Substitutions in an antibody Fv against a DUF5659 protein

The target was a DUF5659 domain-containing protein from Bacillaceae.

Target sequence: MSEYQQFLEERDLVDYYIQKGFQIKTITENLSGAYVLFEKKDSNDEKETETETIHILTPAARKYFSVRLIQQQNRQS

Starting Fv, numbered sequentially along each chain: VH: EVQLVQSGAEVKKPGSSVKVSCKASGYTSSEIAMHWVRQAPGQGLEWIGEINLLLLKPKYNQKFKDRATLTVDKSTSTAYMELSSLRSEDTAVYYCARDILVSPDGIEIVWGQGTLVTVSS VL: DIQMTQSPSSVSASVGDRVTITCKASQSVSNNLAWYQQKPGKSPKLLIYKANNLQSGVPSRFSDSGSGTDFTLTISSLQPEDFATYFCQQYYKTPYTFGGGTKVEIK

All structures and outcomes described here were predicted by computation, and none was verified by measurement.

Trial 1. Heavy-chain Leu55Val shortened a CDR-H2 side chain that rested against target Leu13. The predicted effect was negative relative to the starting design, which served as the template. No reliable binding arrangement emerged, so the idea that valine fell short of Leu13 remained conjecture.

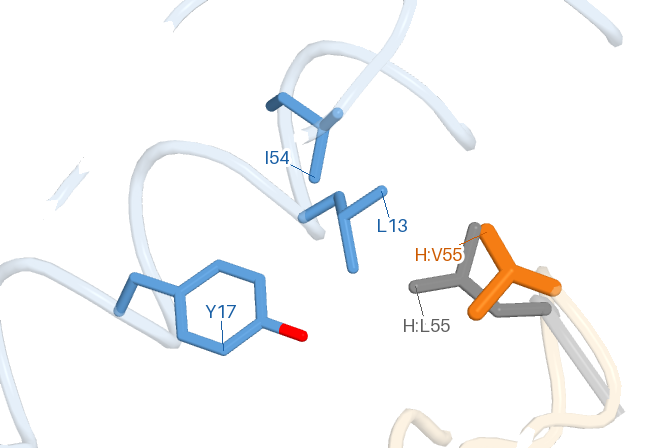
Heavy-chain Leu55Val, with the old side chain in gray, the new one in orange, and target Leu13, Tyr17 and Ile54 in blue. The close-ups each come from a single predicted structure, whose polar contacts are dashed; only those that persist from model to model count as bonds in the text.

Trial 2. Heavy-chain Lys57Phe replaced a CDR-H2 lysine that formed a salt bridge with target Glu52. The variant ranked worse. Its placement on the target was uncertain, but phenylalanine cannot pair with a carboxylate, which may explain the cost.

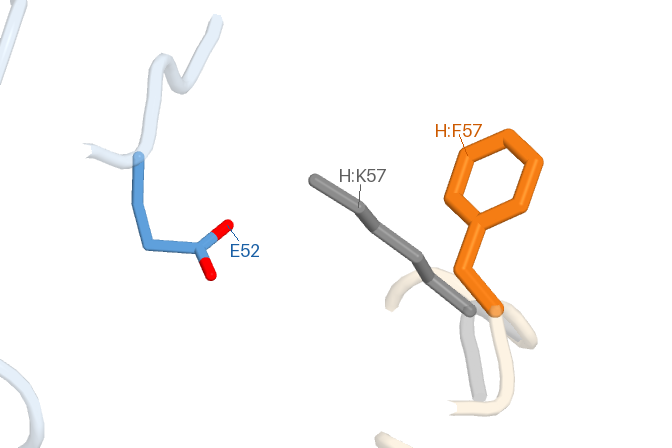
Heavy-chain Lys57Phe with target Glu52.

Trial 3. Heavy-chain Ile32Leu moved the branch point of a CDR-H1 side chain lying against target Asp12 and Tyr16. This design was predicted to bind worse. It gave no trustworthy complex to inspect, although the equal size of the two residues suggested that shape mattered.

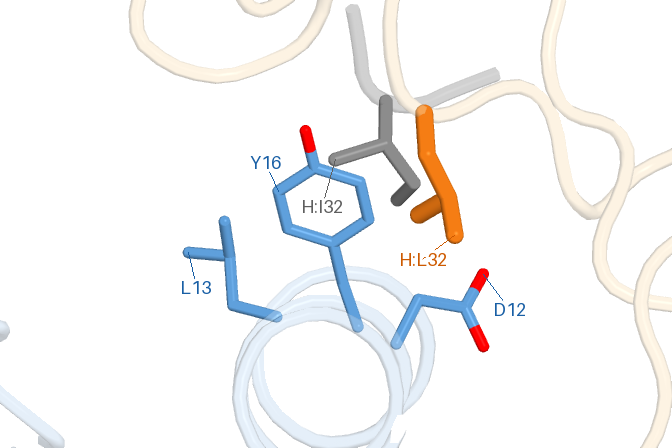
Heavy-chain Ile32Leu with target Asp12, Leu13 and Tyr16.

Trial 4. Heavy-chain Leu54Phe put an aromatic ring in CDR-H2, where leucine touched target Glu9 and Leu13. It ranked worse than the template. The modelled geometry was too doubtful to show why.

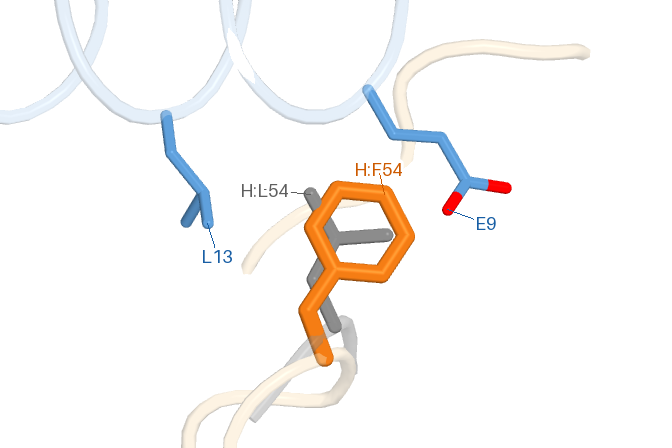
Heavy-chain Leu54Phe with target Glu9 and Leu13.

Trial 5. Light-chain Lys93Arg exchanged a CDR-L3 lysine that made salt bridges with target Asp42 and Glu48. The predicted effect was positive, and the variant became the template. Arginine kept the bridge to Asp42 and hydrogen-bonded to the Glu48 backbone. Light-chain Thr94 settled against target Glu50, while light-chain Gln27 and Tyr92 each lost a hydrogen bond. With the charge unchanged, the benefit may have come from a different fit of the loop.

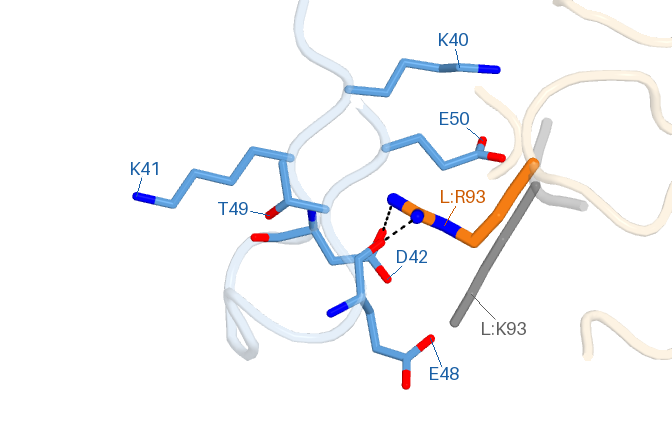
Light-chain Lys93Arg with nearby target residues, including Asp42, Glu48 and Glu50.

Trial 6. Heavy-chain Met34Thr altered a CDR-H1 residue that had no lasting contact with the target. The design ranked better and was carried forward as the template. Threonine also stayed off the target, but heavy-chain Lys74, in the framework, gained a salt bridge to target Glu9. Heavy-chain Leu101 shifted from target Tyr16 to Asp15, and heavy-chain Ala33 also left Tyr16. Target Gln19 traded a hydrogen bond with heavy-chain Ser103 for one with light-chain Lys50. The smaller residue probably acted indirectly, by changing how the loops sat.

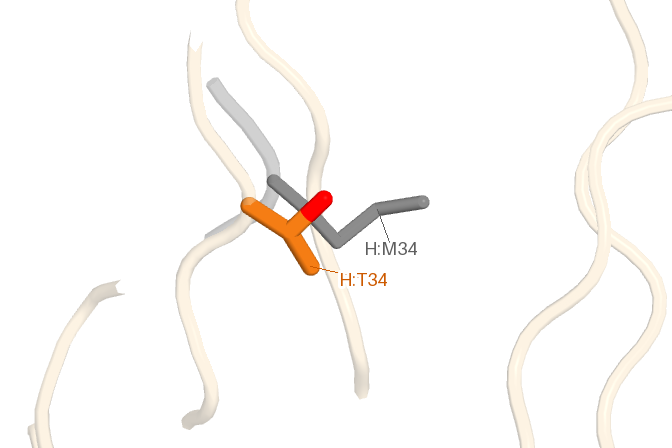
Heavy-chain Met34Thr, with no target residue near enough to be drawn.

Trial 7. Heavy-chain Leu101Tyr enlarged a CDR-H3 residue in contact with target Asp12 and Asp15. The variant was predicted to bind worse. Tyrosine kept both contacts, reached target Arg11 and hydrogen-bonded to Asp15, and the loop backbone gained bonds to target Gln19. However, three polar links disappeared: heavy-chain Ser30 to target Asp12, heavy-chain Lys59 to target Glu50, and light-chain Lys50 to Gln19. Accommodating the ring apparently cost more than its new contacts returned.

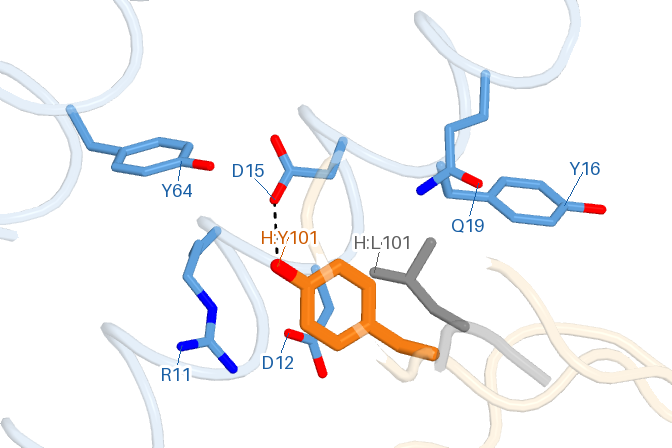
Heavy-chain Leu101Tyr with target residues including Arg11, Asp12, Asp15 and Gln19.

Trial 8. Heavy-chain Leu54Phe was tried on the updated template, where leucine still touched target Glu9 and Leu13. The predicted effect was again negative. Phenylalanine met the same two residues, but heavy-chain Leu55 lost contact with Leu13, and heavy-chain Lys59 lost its bridge to target Glu50. The rigid ring may have displaced its neighbour.

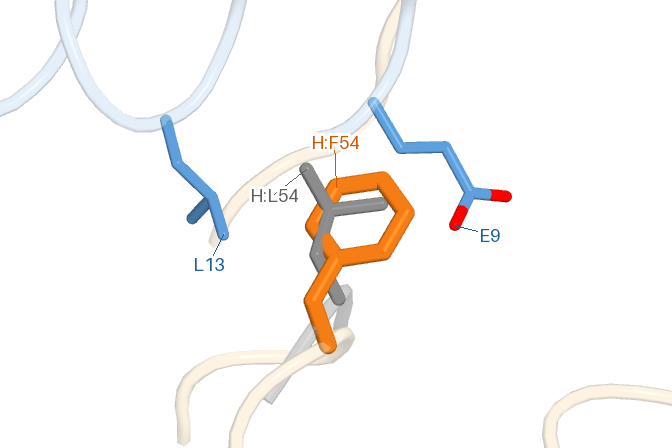
Heavy-chain Leu54Phe beside target Glu9 and Leu13.

Trial 9. Heavy-chain Ile107Asn introduced an amide in CDR-H3, where isoleucine nestled against target Tyr16, Gln19 and Lys20. The design ranked worse. Asparagine only grazed Gln19. Despite some new contacts elsewhere, heavy-chain Asn52, Leu55 and Lys74 lost their respective links to target Tyr17, Ile54 and Glu9. A nonpolar side chain probably suited the tyrosine ring and the adjacent methylene groups better.

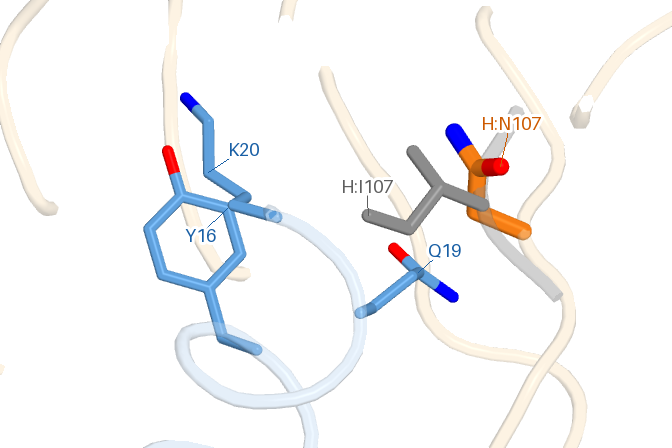
Heavy-chain Ile107Asn with target Tyr16, Gln19 and Lys20.

Trial 10. Light-chain Arg93Leu removed an arginine that, in this template, lay along target Glu48 and Glu50 and hydrogen-bonded to the Glu48 backbone. The predicted effect was neutral, and arginine was retained. Leucine touched only Glu50, which suggested that neither the charge nor the backbone bond was essential.

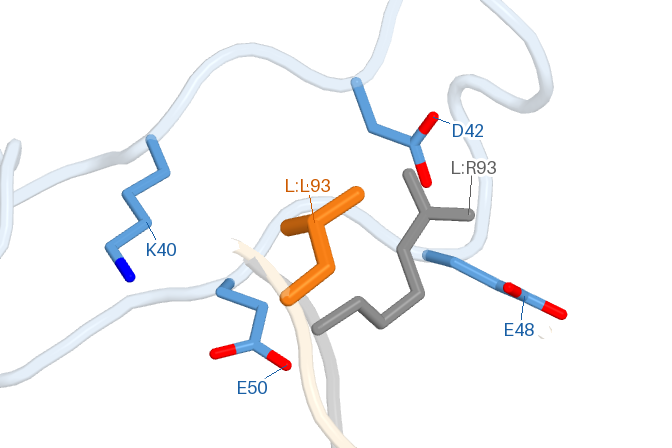
Light-chain Arg93Leu with target Lys40, Asp42, Glu48 and Glu50.

Trial 11. Heavy-chain Gly106Arg added a long, basic side chain at a CDR-H3 position in marginal contact with target Gln19. The variant was predicted to bind better and became the template. Arginine likewise only brushed Gln19. Light-chain Ser30 gained a hydrogen bond to target Asp42, while heavy-chain Ile32 lost contact with target Asp12 and heavy-chain Pro104 lost its backbone bond to Gln19. These contacts did not explain the gain, though a stiffer loop or attraction to the acidic target might have contributed.

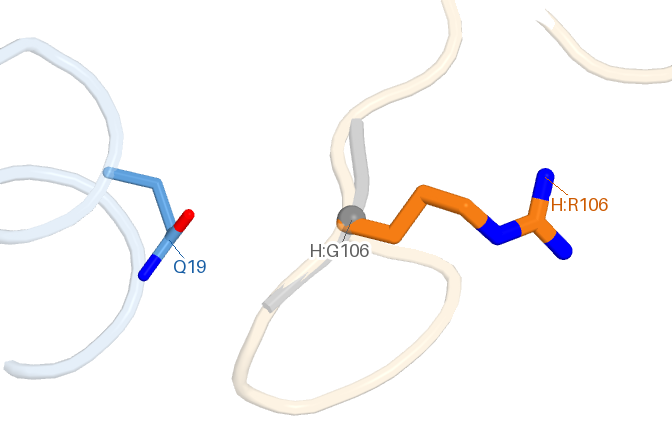
Heavy-chain Gly106Arg with target Gln19.

Trial 12. Light-chain Asn32Asp placed a negative charge in CDR-L1, where asparagine hydrogen-bonded to the backbone of target Lys20. It ranked worse. Aspartate formed a salt bridge with target Lys40 instead, and light-chain Tyr91 came away from Lys20. A carboxylate cannot donate a hydrogen bond as an amide does, and the new ion pair seemed insufficient compensation.

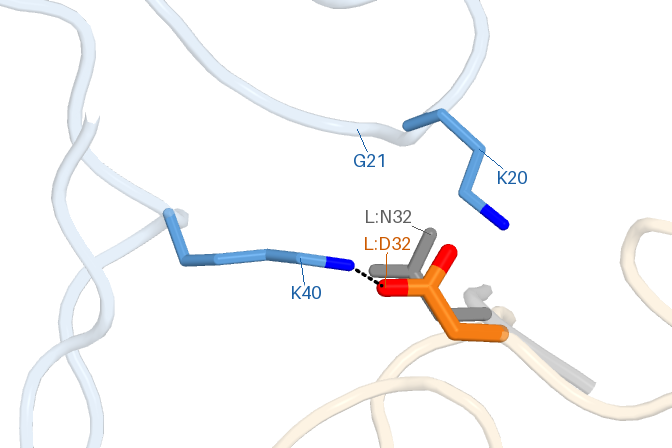
Light-chain Asn32Asp with target Lys20, Gly21 and Lys40.

Trial 13. Heavy-chain Asn52Ser shortened the CDR-H2 residue that hydrogen-bonded to target Tyr17. The predicted effect was strongly negative. Serine made no persistent contact with the target, probably because it could not span the gap. As no other contacts changed, this bond appeared especially valuable.

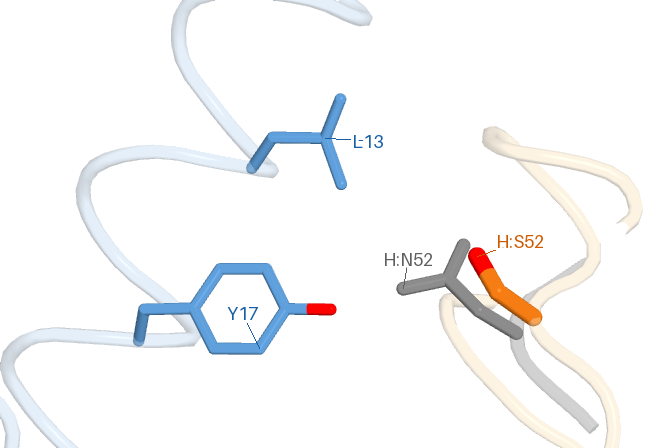
Heavy-chain Asn52Ser with target Leu13 and Tyr17.

Trial 14. Heavy-chain Pro58Thr replaced a CDR-H2 proline that had no stable partner on the target. The ranking was essentially unchanged, and the template was kept. Threonine found no partner either. Heavy-chain Leu55 gained contact with target Tyr17, and heavy-chain Lys57 exchanged its bridge to target Glu52 for a hydrogen bond to the backbone of target Thr53. These shifts may have cancelled out.

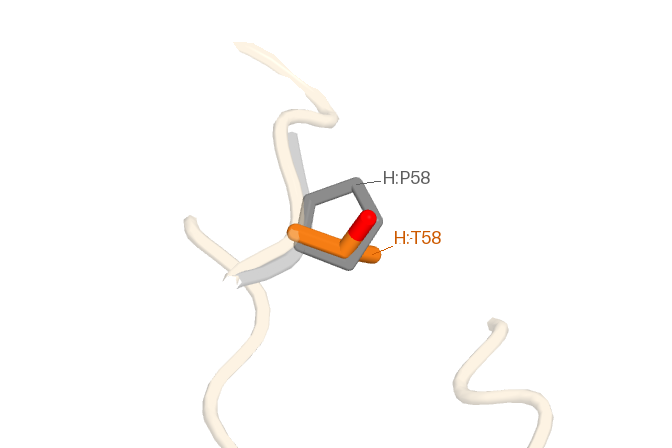
Heavy-chain Pro58Thr, with no target residue within drawing range.

Trial 15. Heavy-chain Leu54Lys brought a positive charge to the position touching target Glu9 and Leu13. The variant was predicted to bind about as well as the template and was not adopted. Lysine preserved both contacts without forming a salt bridge, and heavy-chain Ile32 regained contact with target Asp12. Its flexible hydrocarbon stem could presumably stand in for leucine where a phenyl ring could not.

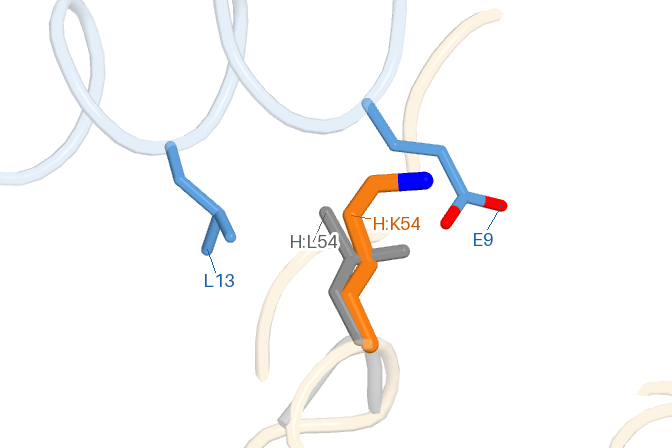
Heavy-chain Leu54Lys with target Glu9 and Leu13.

Trial 16. Light-chain Arg93Ser cut back an arginine that now rested on target Glu48 and Glu50 and formed a salt bridge with Glu48. The design ranked about the same, so the template stood. Serine scarcely reached Glu50. Together with the leucine variant, this implied that the arginine contacts were dispensable in the later templates, leaving its earlier advantage over lysine unexplained by those contacts alone.

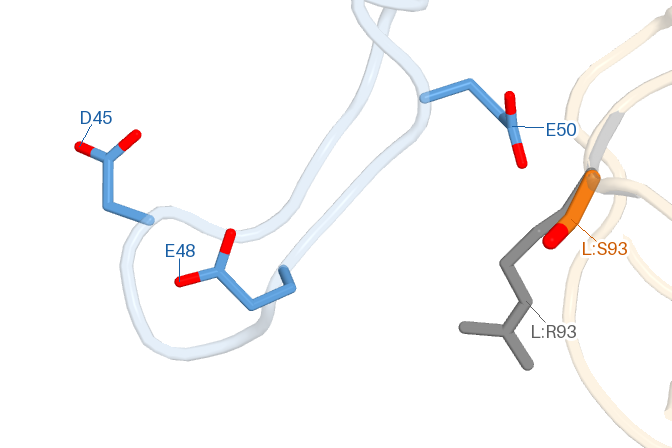
Light-chain Arg93Ser with target Asp45, Glu48 and Glu50.

The best design carried light-chain Lys93Arg + heavy-chain Met34Thr + heavy-chain Gly106Arg. It ranked far better than the starting Fv, and its interface was predicted with confidence.

Final sequence: VH: EVQLVQSGAEVKKPGSSVKVSCKASGYTSSEIATHWVRQAPGQGLEWIGEINLLLLKPKYNQKFKDRATLTVDKSTSTAYMELSSLRSEDTAVYYCARDILVSPDRIEIVWGQGTLVTVSS VL: DIQMTQSPSSVSASVGDRVTITCKASQSVSNNLAWYQQKPGKSPKLLIYKANNLQSGVPSRFSDSGSGTDFTLTISSLQPEDFATYFCQQYYRTPYTFGGGTKVEIK

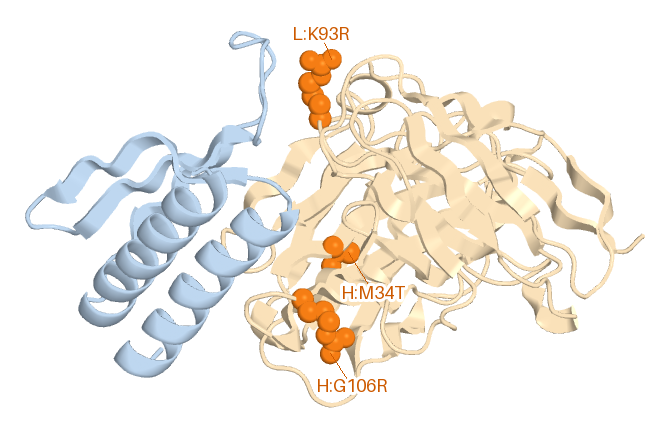
The whole final complex, with the target in pale blue, the binder in pale orange and the substituted side chains as orange spheres.

The predictions favored aliphatic side chains and well-placed amides along the target helix from Glu9 to Lys20. Heavy-chain Asn52, bonded to target Tyr17, was the clearest requirement, and light-chain Asn32 was preferred at the backbone of target Lys20. Heavy-chain Ile32 and Ile107 covered target Tyr16, while heavy-chain Leu54 and Leu55 covered target Leu13, with lysine also tolerated in place of Leu54. Heavy-chain Asp99 engaged target Tyr16 and Lys20 but was never varied.

Around this core, basic heavy-chain residues met the target's acids: Lys57 and Lys59 at Glu52, Lys59 also at Glu50, and Lys74 at Glu9, although only Lys57 was tested. The predictions also favored heavy-chain Thr34 and Arg106, apparently for indirect reasons, whereas light-chain position 93 accepted arginine, leucine or serine. They disfavored aromatic rings at heavy-chain positions 54, 57 and 101, shorter side chains at 52 and 55, leucine at 32 and asparagine at 107, as well as an acid at light-chain position 32.